The target was a barrier-to-autointegration factor-like protein from Protostomia: MSTTSQKRRNFVSEPMGNKHVSTLPGIGEALGERLERRGYDKASKLLGEFLVHNKDKTLFTETLQKNCGANRKQASDCYDALKDWSDAFL

The starting binder was this nanobody, numbered sequentially along its chain: EVQLVESGGGLVQPGGSLTLSCAASGFPVSNSLIAWYRQAPGKKRELVAAIIRGDTRLYMDSVKGRFTISRDNAKNSVYLQMNSLRAEDTAVYYCARNNLYSRTKISWGQGTLVTVSS

Predicted starting complex, target first:
Amino acid sequence: MSTTSQKRRNFVSEPMGNKHVSTLPGIGEALGERLERRGYDKASKLLGEFLVHNKDKTLFTETLQKNCGANRKQASDCYDALKDWSDAFL
Amino acid sequence: EVQLVESGGGLVQPGGSLTLSCAASGFPVSNSLIAWYRQAPGKKRELVAAIIRGDTRLYMDSVKGRFTISRDNAKNSVYLQMNSLRAEDTAVYYCARNNLYSRTKISWGQGTLVTVSS
């Protein structure tokens, strides 16, 4: 079981609240700082992007890669966590 | 107790306008994710527009430029202004709330019917 699985379980198991964007799987300190500078300081704002793209994985991950410098793995892990959270809480 | 009451639905011709209202009680609209969803007959319920804390507004692509979501904190209400209505906008519209700070599930209103027909 990877450490990413533990971070994903932690994120999906509770309300998103006012959590910082770096609590999302795939988003570490460095990427989190880049996202914060681009206006994505809270996990809920990335949830907003996920919903705007009608939950489309390709559109969401491309946006994160092109606009915020995430690699493919980081973007995919973030997407999967948002999808699981959405399935549980929305 | 959380309550959401939609109003403003009705019959309108293509190209027309309607304003939907969502009156909330039991929580402040300023601290929640408030969304309008719609469900056409035989279709899945879909998100139309949302307003998030800090006045971030989201719209599905097919309504961008035609629909506007807004919030009036003094009246504890959220509105959906619908312009340039099309037959494909015909649906029951639901106001919904998610408290991002607790485990409570999304709360729904009863819905208001919008029919766009000539």

Every structure and every change in binding described here was predicted by computation, and none was measured.

The first variant combined L58Y in the binder's CDR2 loop with R103Y in CDR3, and predicted binding was reduced. Leu58 had rested against target Gly48, while Arg103 had hydrogen-bonded to the backbone of target Ser13 and leaned on Pro15. With two tyrosines there, the nanobody could not be placed reliably, so neither swap could be singled out. The starting design remained the running best.

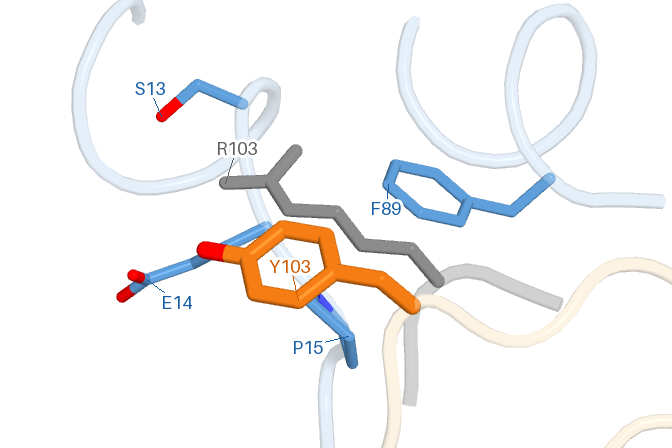
R103Y beside target Ser13, Glu14, Pro15 and Phe89, with the old side chain gray, the new one orange and target residues blue. Here and below, any dashes link polar atoms that lie close in one sampled model; the discussion ignores those that don't recur across predictions.

Next came Y101S and S102I in CDR3, and the modelled interaction got weaker. Tyr101 had lain against the target loop at Gly17 and Asn18, and Ser102 had only grazed target Pro15 and Phe89. No dependable pose emerged. Losing the ring's broad surface may have cost contact, or isoleucine may have been too bulky for serine's place.

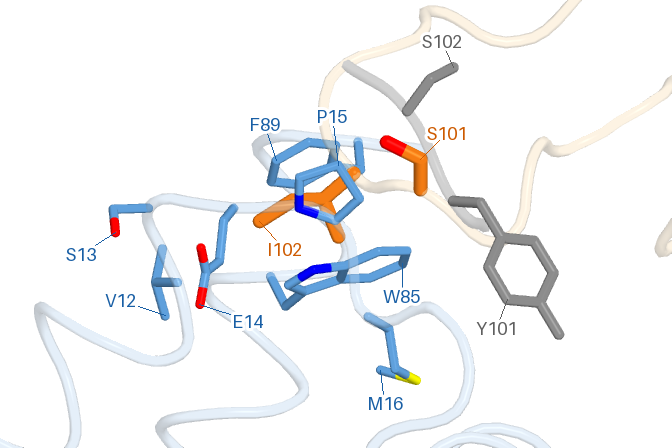
Y101S and S102I laid onto the earlier pose, near target Pro15, Met16, Trp85 and Phe89.

L100V with S102F was predicted to destabilize the complex. Binder Leu100 had made backbone-to-backbone hydrogen bonds with target Met16 and Gly17 and nestled against Trp85. Valine keeps the backbone groups but has a shorter reach, and phenylalanine again added bulk at 102. Either could have mattered, but the variant's placement was too uncertain to tell.

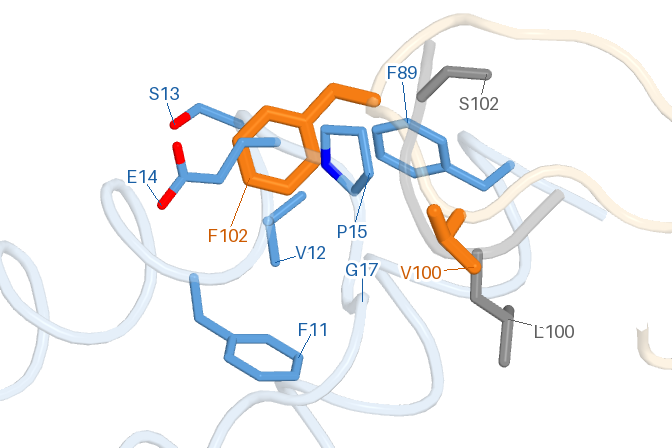
L100V and S102F laid onto the earlier pose, near target Pro15, Gly17 and Phe89.

With G54D, L58H and S102T together, predicted binding was essentially unchanged. In CDR2, Asp54 formed a salt bridge with target Lys45 where glycine had made no lasting contact, and His58 extended leucine's footprint from target Gly48 to Glu49 and Val52. Thr102 stayed as peripheral as serine. The added contacts brought no net gain, and the variant was set aside.

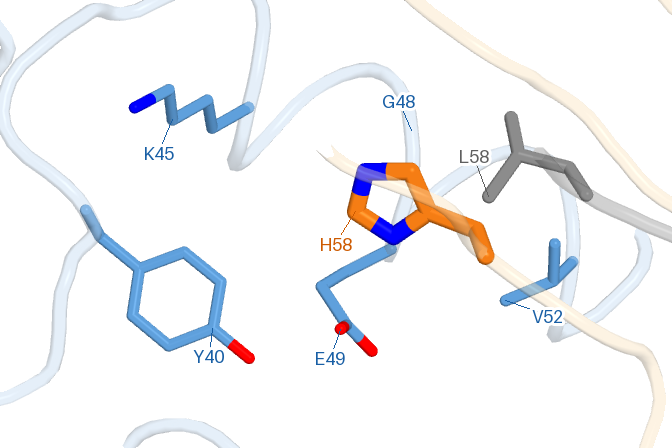
L58H among target Tyr40, Lys45, Gly48, Glu49 and Val52.

Pairing L33F in CDR1 with G54D improved predicted binding. Leu33 had scarcely reached target Leu47, whereas the larger phenylalanine settled against Gly48 and Leu51 on the target helix. Glycine has no side chain, so it plausibly left room for a flat ring. Asp54 again paired with target Lys45, though it sat near the like charge of target Asp41, and binder Asn98 lost its hydrogen bond to the backbone of target Phe89. Neither swap was tested alone, and both entered the running best.

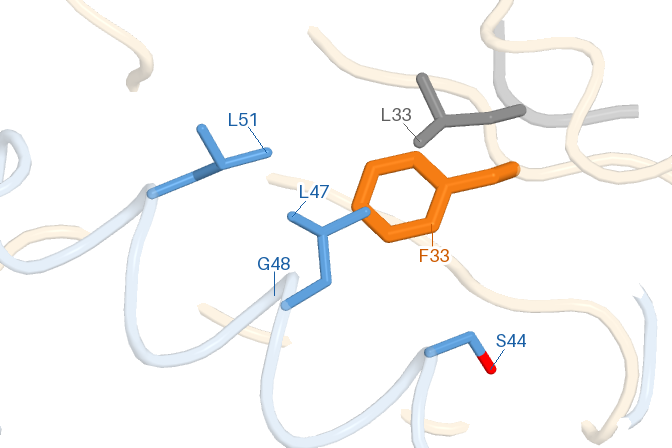
L33F beside target Ser44, Leu47, Gly48 and Leu51.

On that background, L58N and I106Y left the modelled interaction about as strong as before. Asn58 touched target Gly48 and Val52 and hydrogen-bonded to Glu49, while Tyr106 in CDR3 made fuller contact with target Leu90. Binder Asn98 and Lys105 gained hydrogen bonds to the target backbone, though Tyr101 slipped off target Asn18. The richer contacts did not explain the flat result, and neither swap was kept.

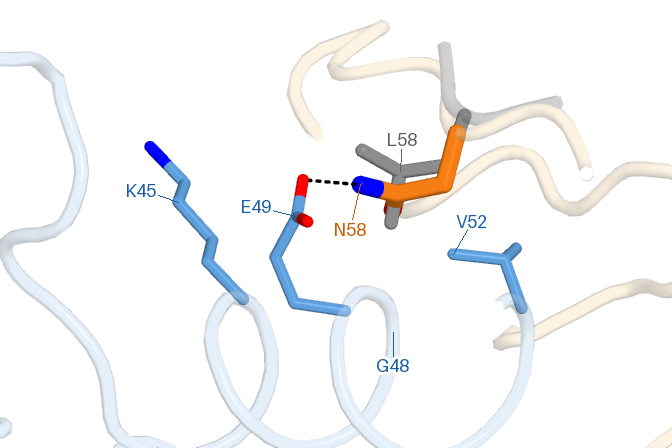
L58N beside target Lys45, Gly48, Glu49 and Val52.

When T56E was combined with Y101S, predicted binding was reduced. Thr56 in CDR2 had hydrogen-bonded to target Lys45. Glutamate might seem a natural partner for that lysine, but it merely lay against it, and the salt bridge from binder Asp54 disappeared. Ser101, meanwhile, only brushed target Pro15 and Gly17, giving up tyrosine's hold on Gly17 and Asn18. Both patches may have contributed to the loss.

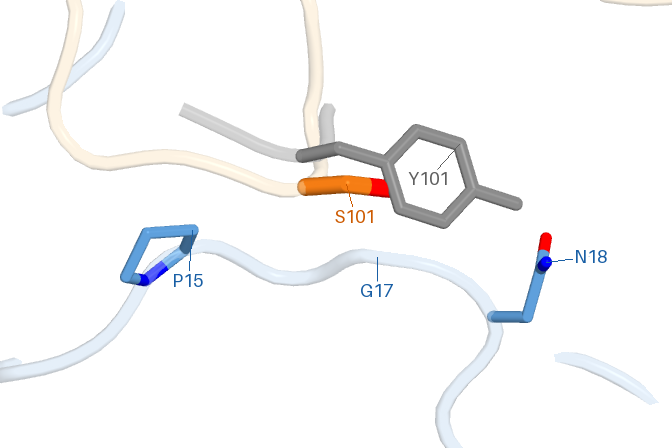
Y101S near target Pro15, Gly17 and Asn18.

The triple swap F33K, N98D and Y101F was predicted to destabilize the complex severely. No trustworthy pose was found, so the explanation rests on the old contacts. Lysine brought a charge to where Phe33 had covered nonpolar target Gly48 and Leu51, and aspartate brought another to where Asn98 had met target Leu90. Burying charges is costly, although the loss of Tyr101's hydroxyl could also have mattered.

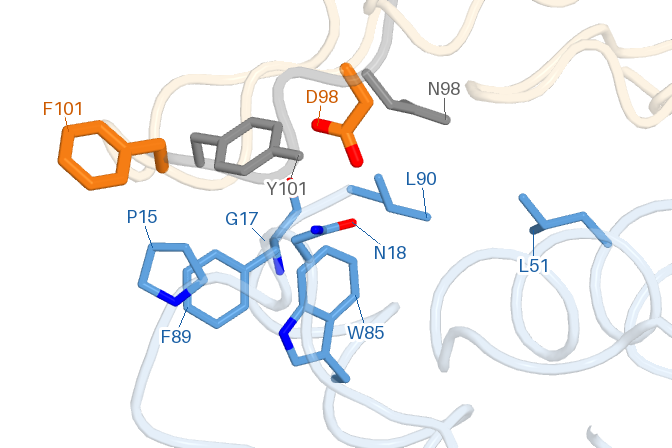
Y101F and N98D laid onto the earlier pose, near target Gly17, Asn18, Leu51 and Leu90.

I52Y and S102W made the modelled interaction much weaker. Ile52 in CDR2 had sat against target Lys45, and Ser102 at the fringe of target Pro15 and Phe89. Large rings may have crowded either site, but there was no convincing complex in which to check.

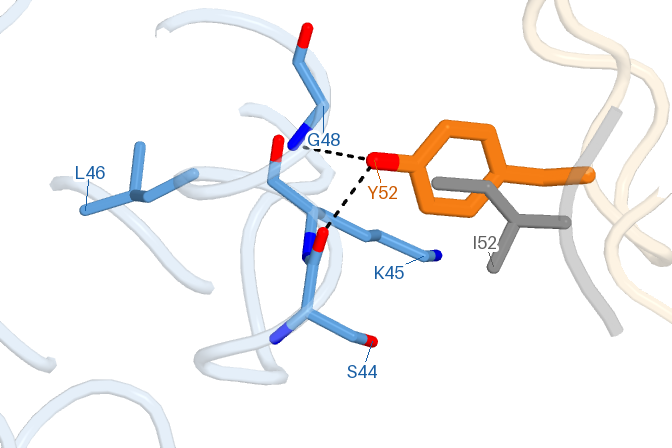
I52Y beside target Ser44, Lys45, Leu46 and Gly48.

For S102F with T104I, predicted binding was sharply reduced. Both original CDR3 residues had only skimmed target Phe89, and the variant again had no reliable placement. Every large hydrophobic residue tried at 102 had now accompanied a loss, suggesting that a light contact need not mean spare room.

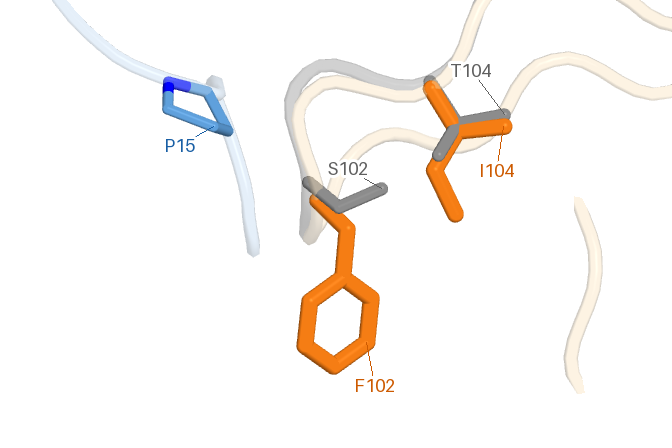
S102F and T104I shown with target Pro15.

T104A and I106T followed, and predicted binding was greatly improved. The contacts offered no explanation: binder position 104 still just grazed target Phe89, and 106 just grazed target Leu90. Smaller side chains may have let CDR3 settle more comfortably, but that is conjecture. Both swaps joined the running best.

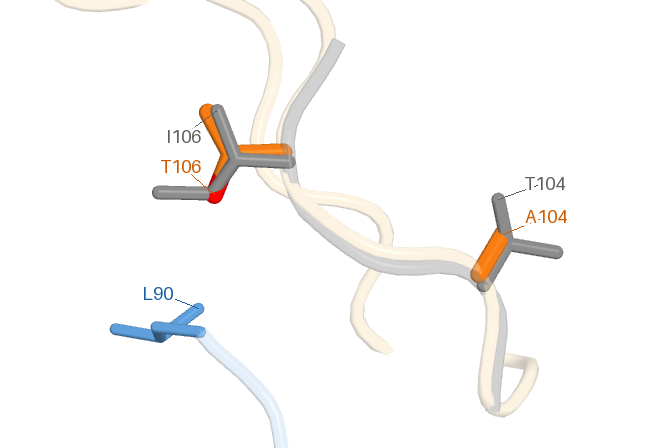
I106T and T104A shown with target Leu90.

A variant carrying R53T, R103W and A104F gave a far weaker modelled interaction. Shortening Arg53 in CDR2 removed a hydrogen bond to target Asn18. Trp103 spread over target Glu14, Pro15 and Phe89 but gave up arginine's bond to the Ser13 backbone, and Phe104 gained no more contact than alanine had. Binder Lys105 also lost its bond to the backbone of target Ala88. The added aromatic surface apparently did not repay these losses.

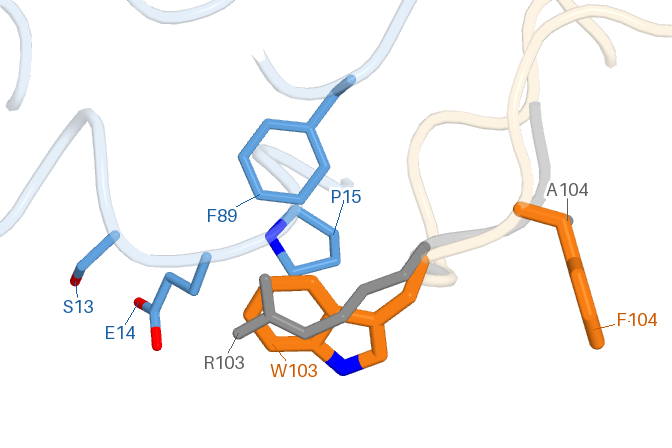
R103W and A104F near target Ser13, Glu14, Pro15 and Phe89.

N98L together with S102T was predicted to stabilize the complex. Leu98 met target Leu90 just as asparagine had, but a nonpolar side chain is plausibly a better neighbor for leucine. Thr102 remained in faint contact with target Pro15 and Phe89, and binder Arg53 lost its hydrogen bond to target Asn18, which suggests that bond was dispensable. The pair was carried forward.

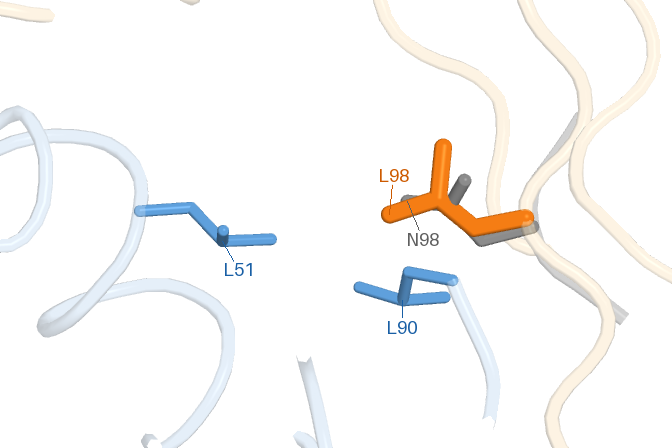
N98L beside target Leu51 and Leu90.

After I52E and D55G in CDR2, predicted binding was about the same. Glu52 turned a simple contact with target Lys45 into a salt bridge, while position 55 had no steady contact in either form. Binder Leu100 traded target Trp85 for target Leu47. The cost of stripping water from the new charge pair may have offset its attraction, and the running best stood.

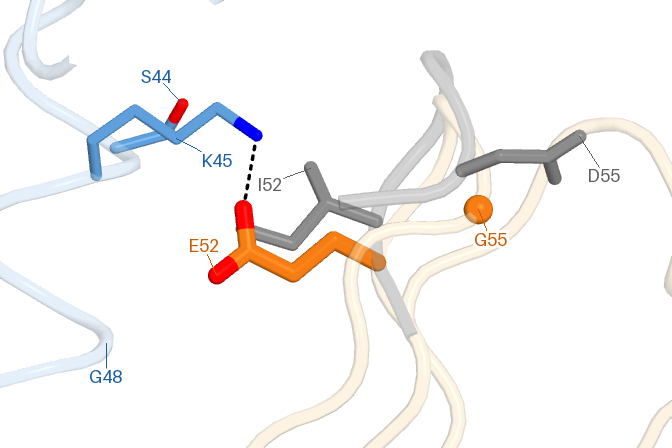
I52E and D55G shown with target Ser44, Lys45 and Gly48.

Combining L58H with L98W greatly reduced predicted binding. His58 reached target Lys45 as well as Gly48 and hydrogen-bonded to Glu49, and Trp98 touched target Leu47, Leu51 and Leu90. Yet binder Leu100 no longer rested against target Met16. Since histidine had been tolerated earlier, the likelier cause was the bulky tryptophan disturbing the neighboring stretch of CDR3.

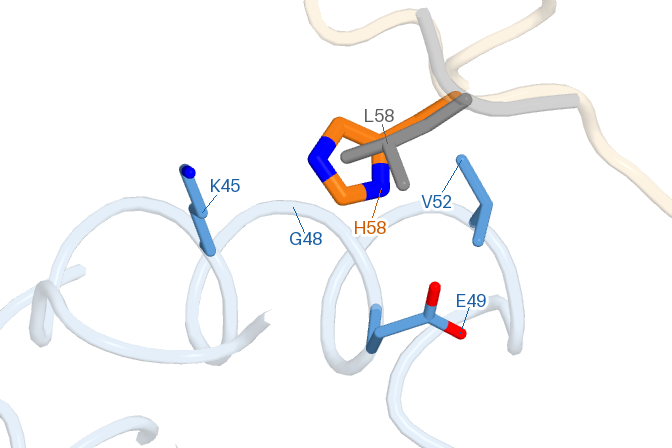
L58H beside target Lys45, Gly48, Glu49 and Val52.

With L98V and K105F, the modelled interaction got weaker. The shorter valine hardly reached target Leu90. Phenylalanine, whose side chain cannot donate a hydrogen bond, exchanged lysine's link to the backbone of target Ala88 for a glancing touch on Phe89. Each swap thus gave up a contact.

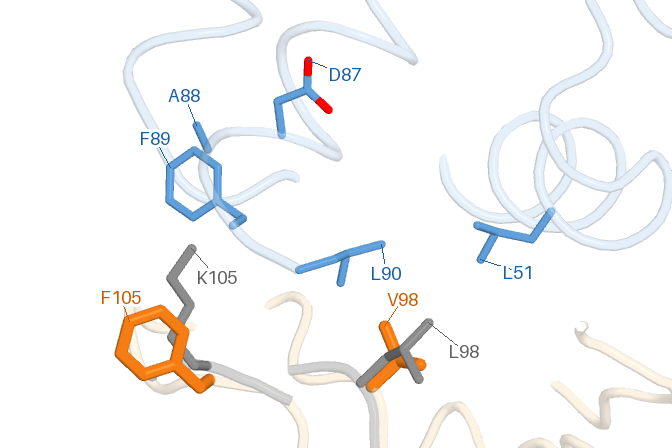
K105F and L98V near target Leu51, Ala88, Phe89 and Leu90.

F33N and L98F were predicted to destabilize the complex markedly. Asn33 lost the ring's contact with target Gly48 and found no replacement, while Phe98 simply stayed against target Leu90. Elsewhere, binder Ile52 came away from target Lys45, and binder Leu100 again stopped resting on target Met16. That echo of the tryptophan variant suggested that an aromatic at 98 unsettles the loop.

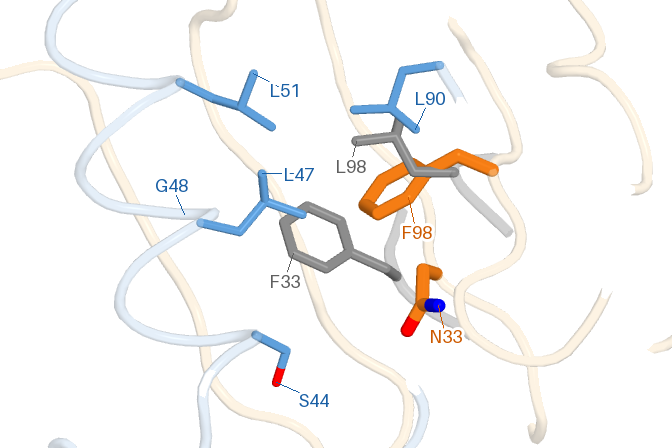
L98F and F33N near target Leu47, Gly48, Leu51 and Leu90.

I52E, L58H and R103Y were then combined, and predicted binding was improved. Glu52 formed its salt bridge with target Lys45 and this time also hydrogen-bonded to Ser44, while His58 lay against target Lys45 and Gly48. Tyr103 gave up the bond to target Ser13 but covered Glu14, Pro15 and Phe89, where proline and phenylalanine offer good surfaces for a ring. Binder Leu100 gained target Leu47, and Tyr101 let go of target Asn18. Each swap had appeared before in a variant that brought no gain, so their value seemed to depend on context. This became the running best.

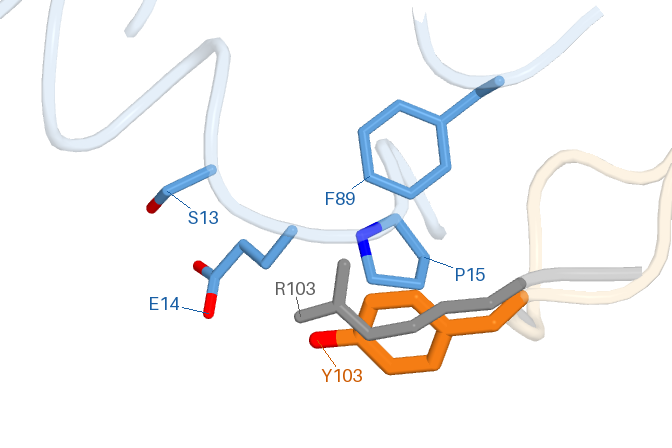
R103Y beside target Ser13, Glu14, Pro15 and Phe89.

Y59A with L98N weakened the modelled interaction. The contacts said little about why: position 59 in CDR2 still only brushed target Val52, Asn98 still met target Leu90, and binder Phe33 even regained target Leu51. The result fitted a preference for leucine at 98, although removing Tyr59 may also have cost the nanobody some internal support. The swaps were dropped.

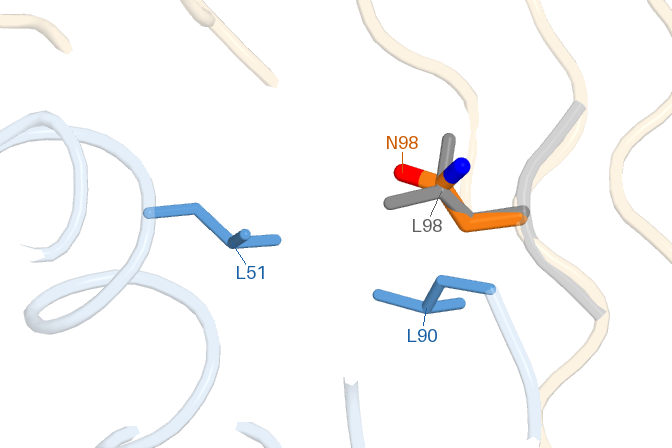
L98N beside target Leu51 and Leu90.

The best design overall therefore carried L33F, I52E, G54D, L58H, N98L, S102T, R103Y, T104A and I106T. Its interface was modelled with confidence, and its predicted binding was greatly improved over the start.

Its sequence was: EVQLVESGGGLVQPGGSLTLSCAASGFPVSNSFIAWYRQAPGKKRELVAAIERDDTRHYMDSVKGRFTISRDNAKNSVYLQMNSLRAEDTAVYYCARLNLYTYAKTSWGQGTLVTVSS

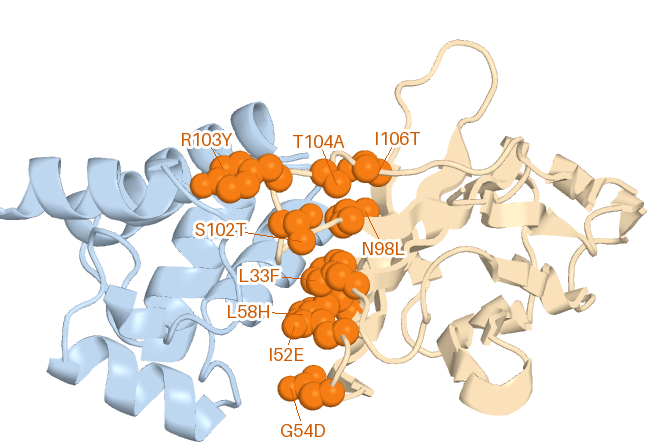
The whole final complex, with the target pale blue, the binder pale orange and side chains that differ from the start as orange spheres.

So what did this target want from a binder? Along its helix from Ser44 to Val52, the predictions favored polar partners at one end and nonpolar cover further on. Binder Glu52 and Asp54 paired with target Lys45, with Thr56 and His58 alongside, while the nanobody's framework Leu47 covered target Leu51. Phenylalanine was the favored residue at binder position 33, where variants with lysine or asparagine fared much worse.

In CDR3, the predictions favored keeping Leu100, with its backbone bonds to target Met16 and Gly17 and its contact with Trp85. They also favored tyrosines at 101 and 103 against the target loop from Glu14 to Gly17, a hydrogen-bond donor at 105 for the backbone of target Ala88, and a medium-sized aliphatic residue, leucine, at 98 against target Leu90. Binder positions 102 and 104 did best when small, and threonine suited 106.

The changes to avoid, on these predictions, were large hydrophobic residues at 102 or 104, aromatics at 98, serine at 101, and charges facing the target's nonpolar patches. Because the swaps always came in groups, each of these preferences is an inference, and extra contacts alone were no guarantee of stronger predicted binding.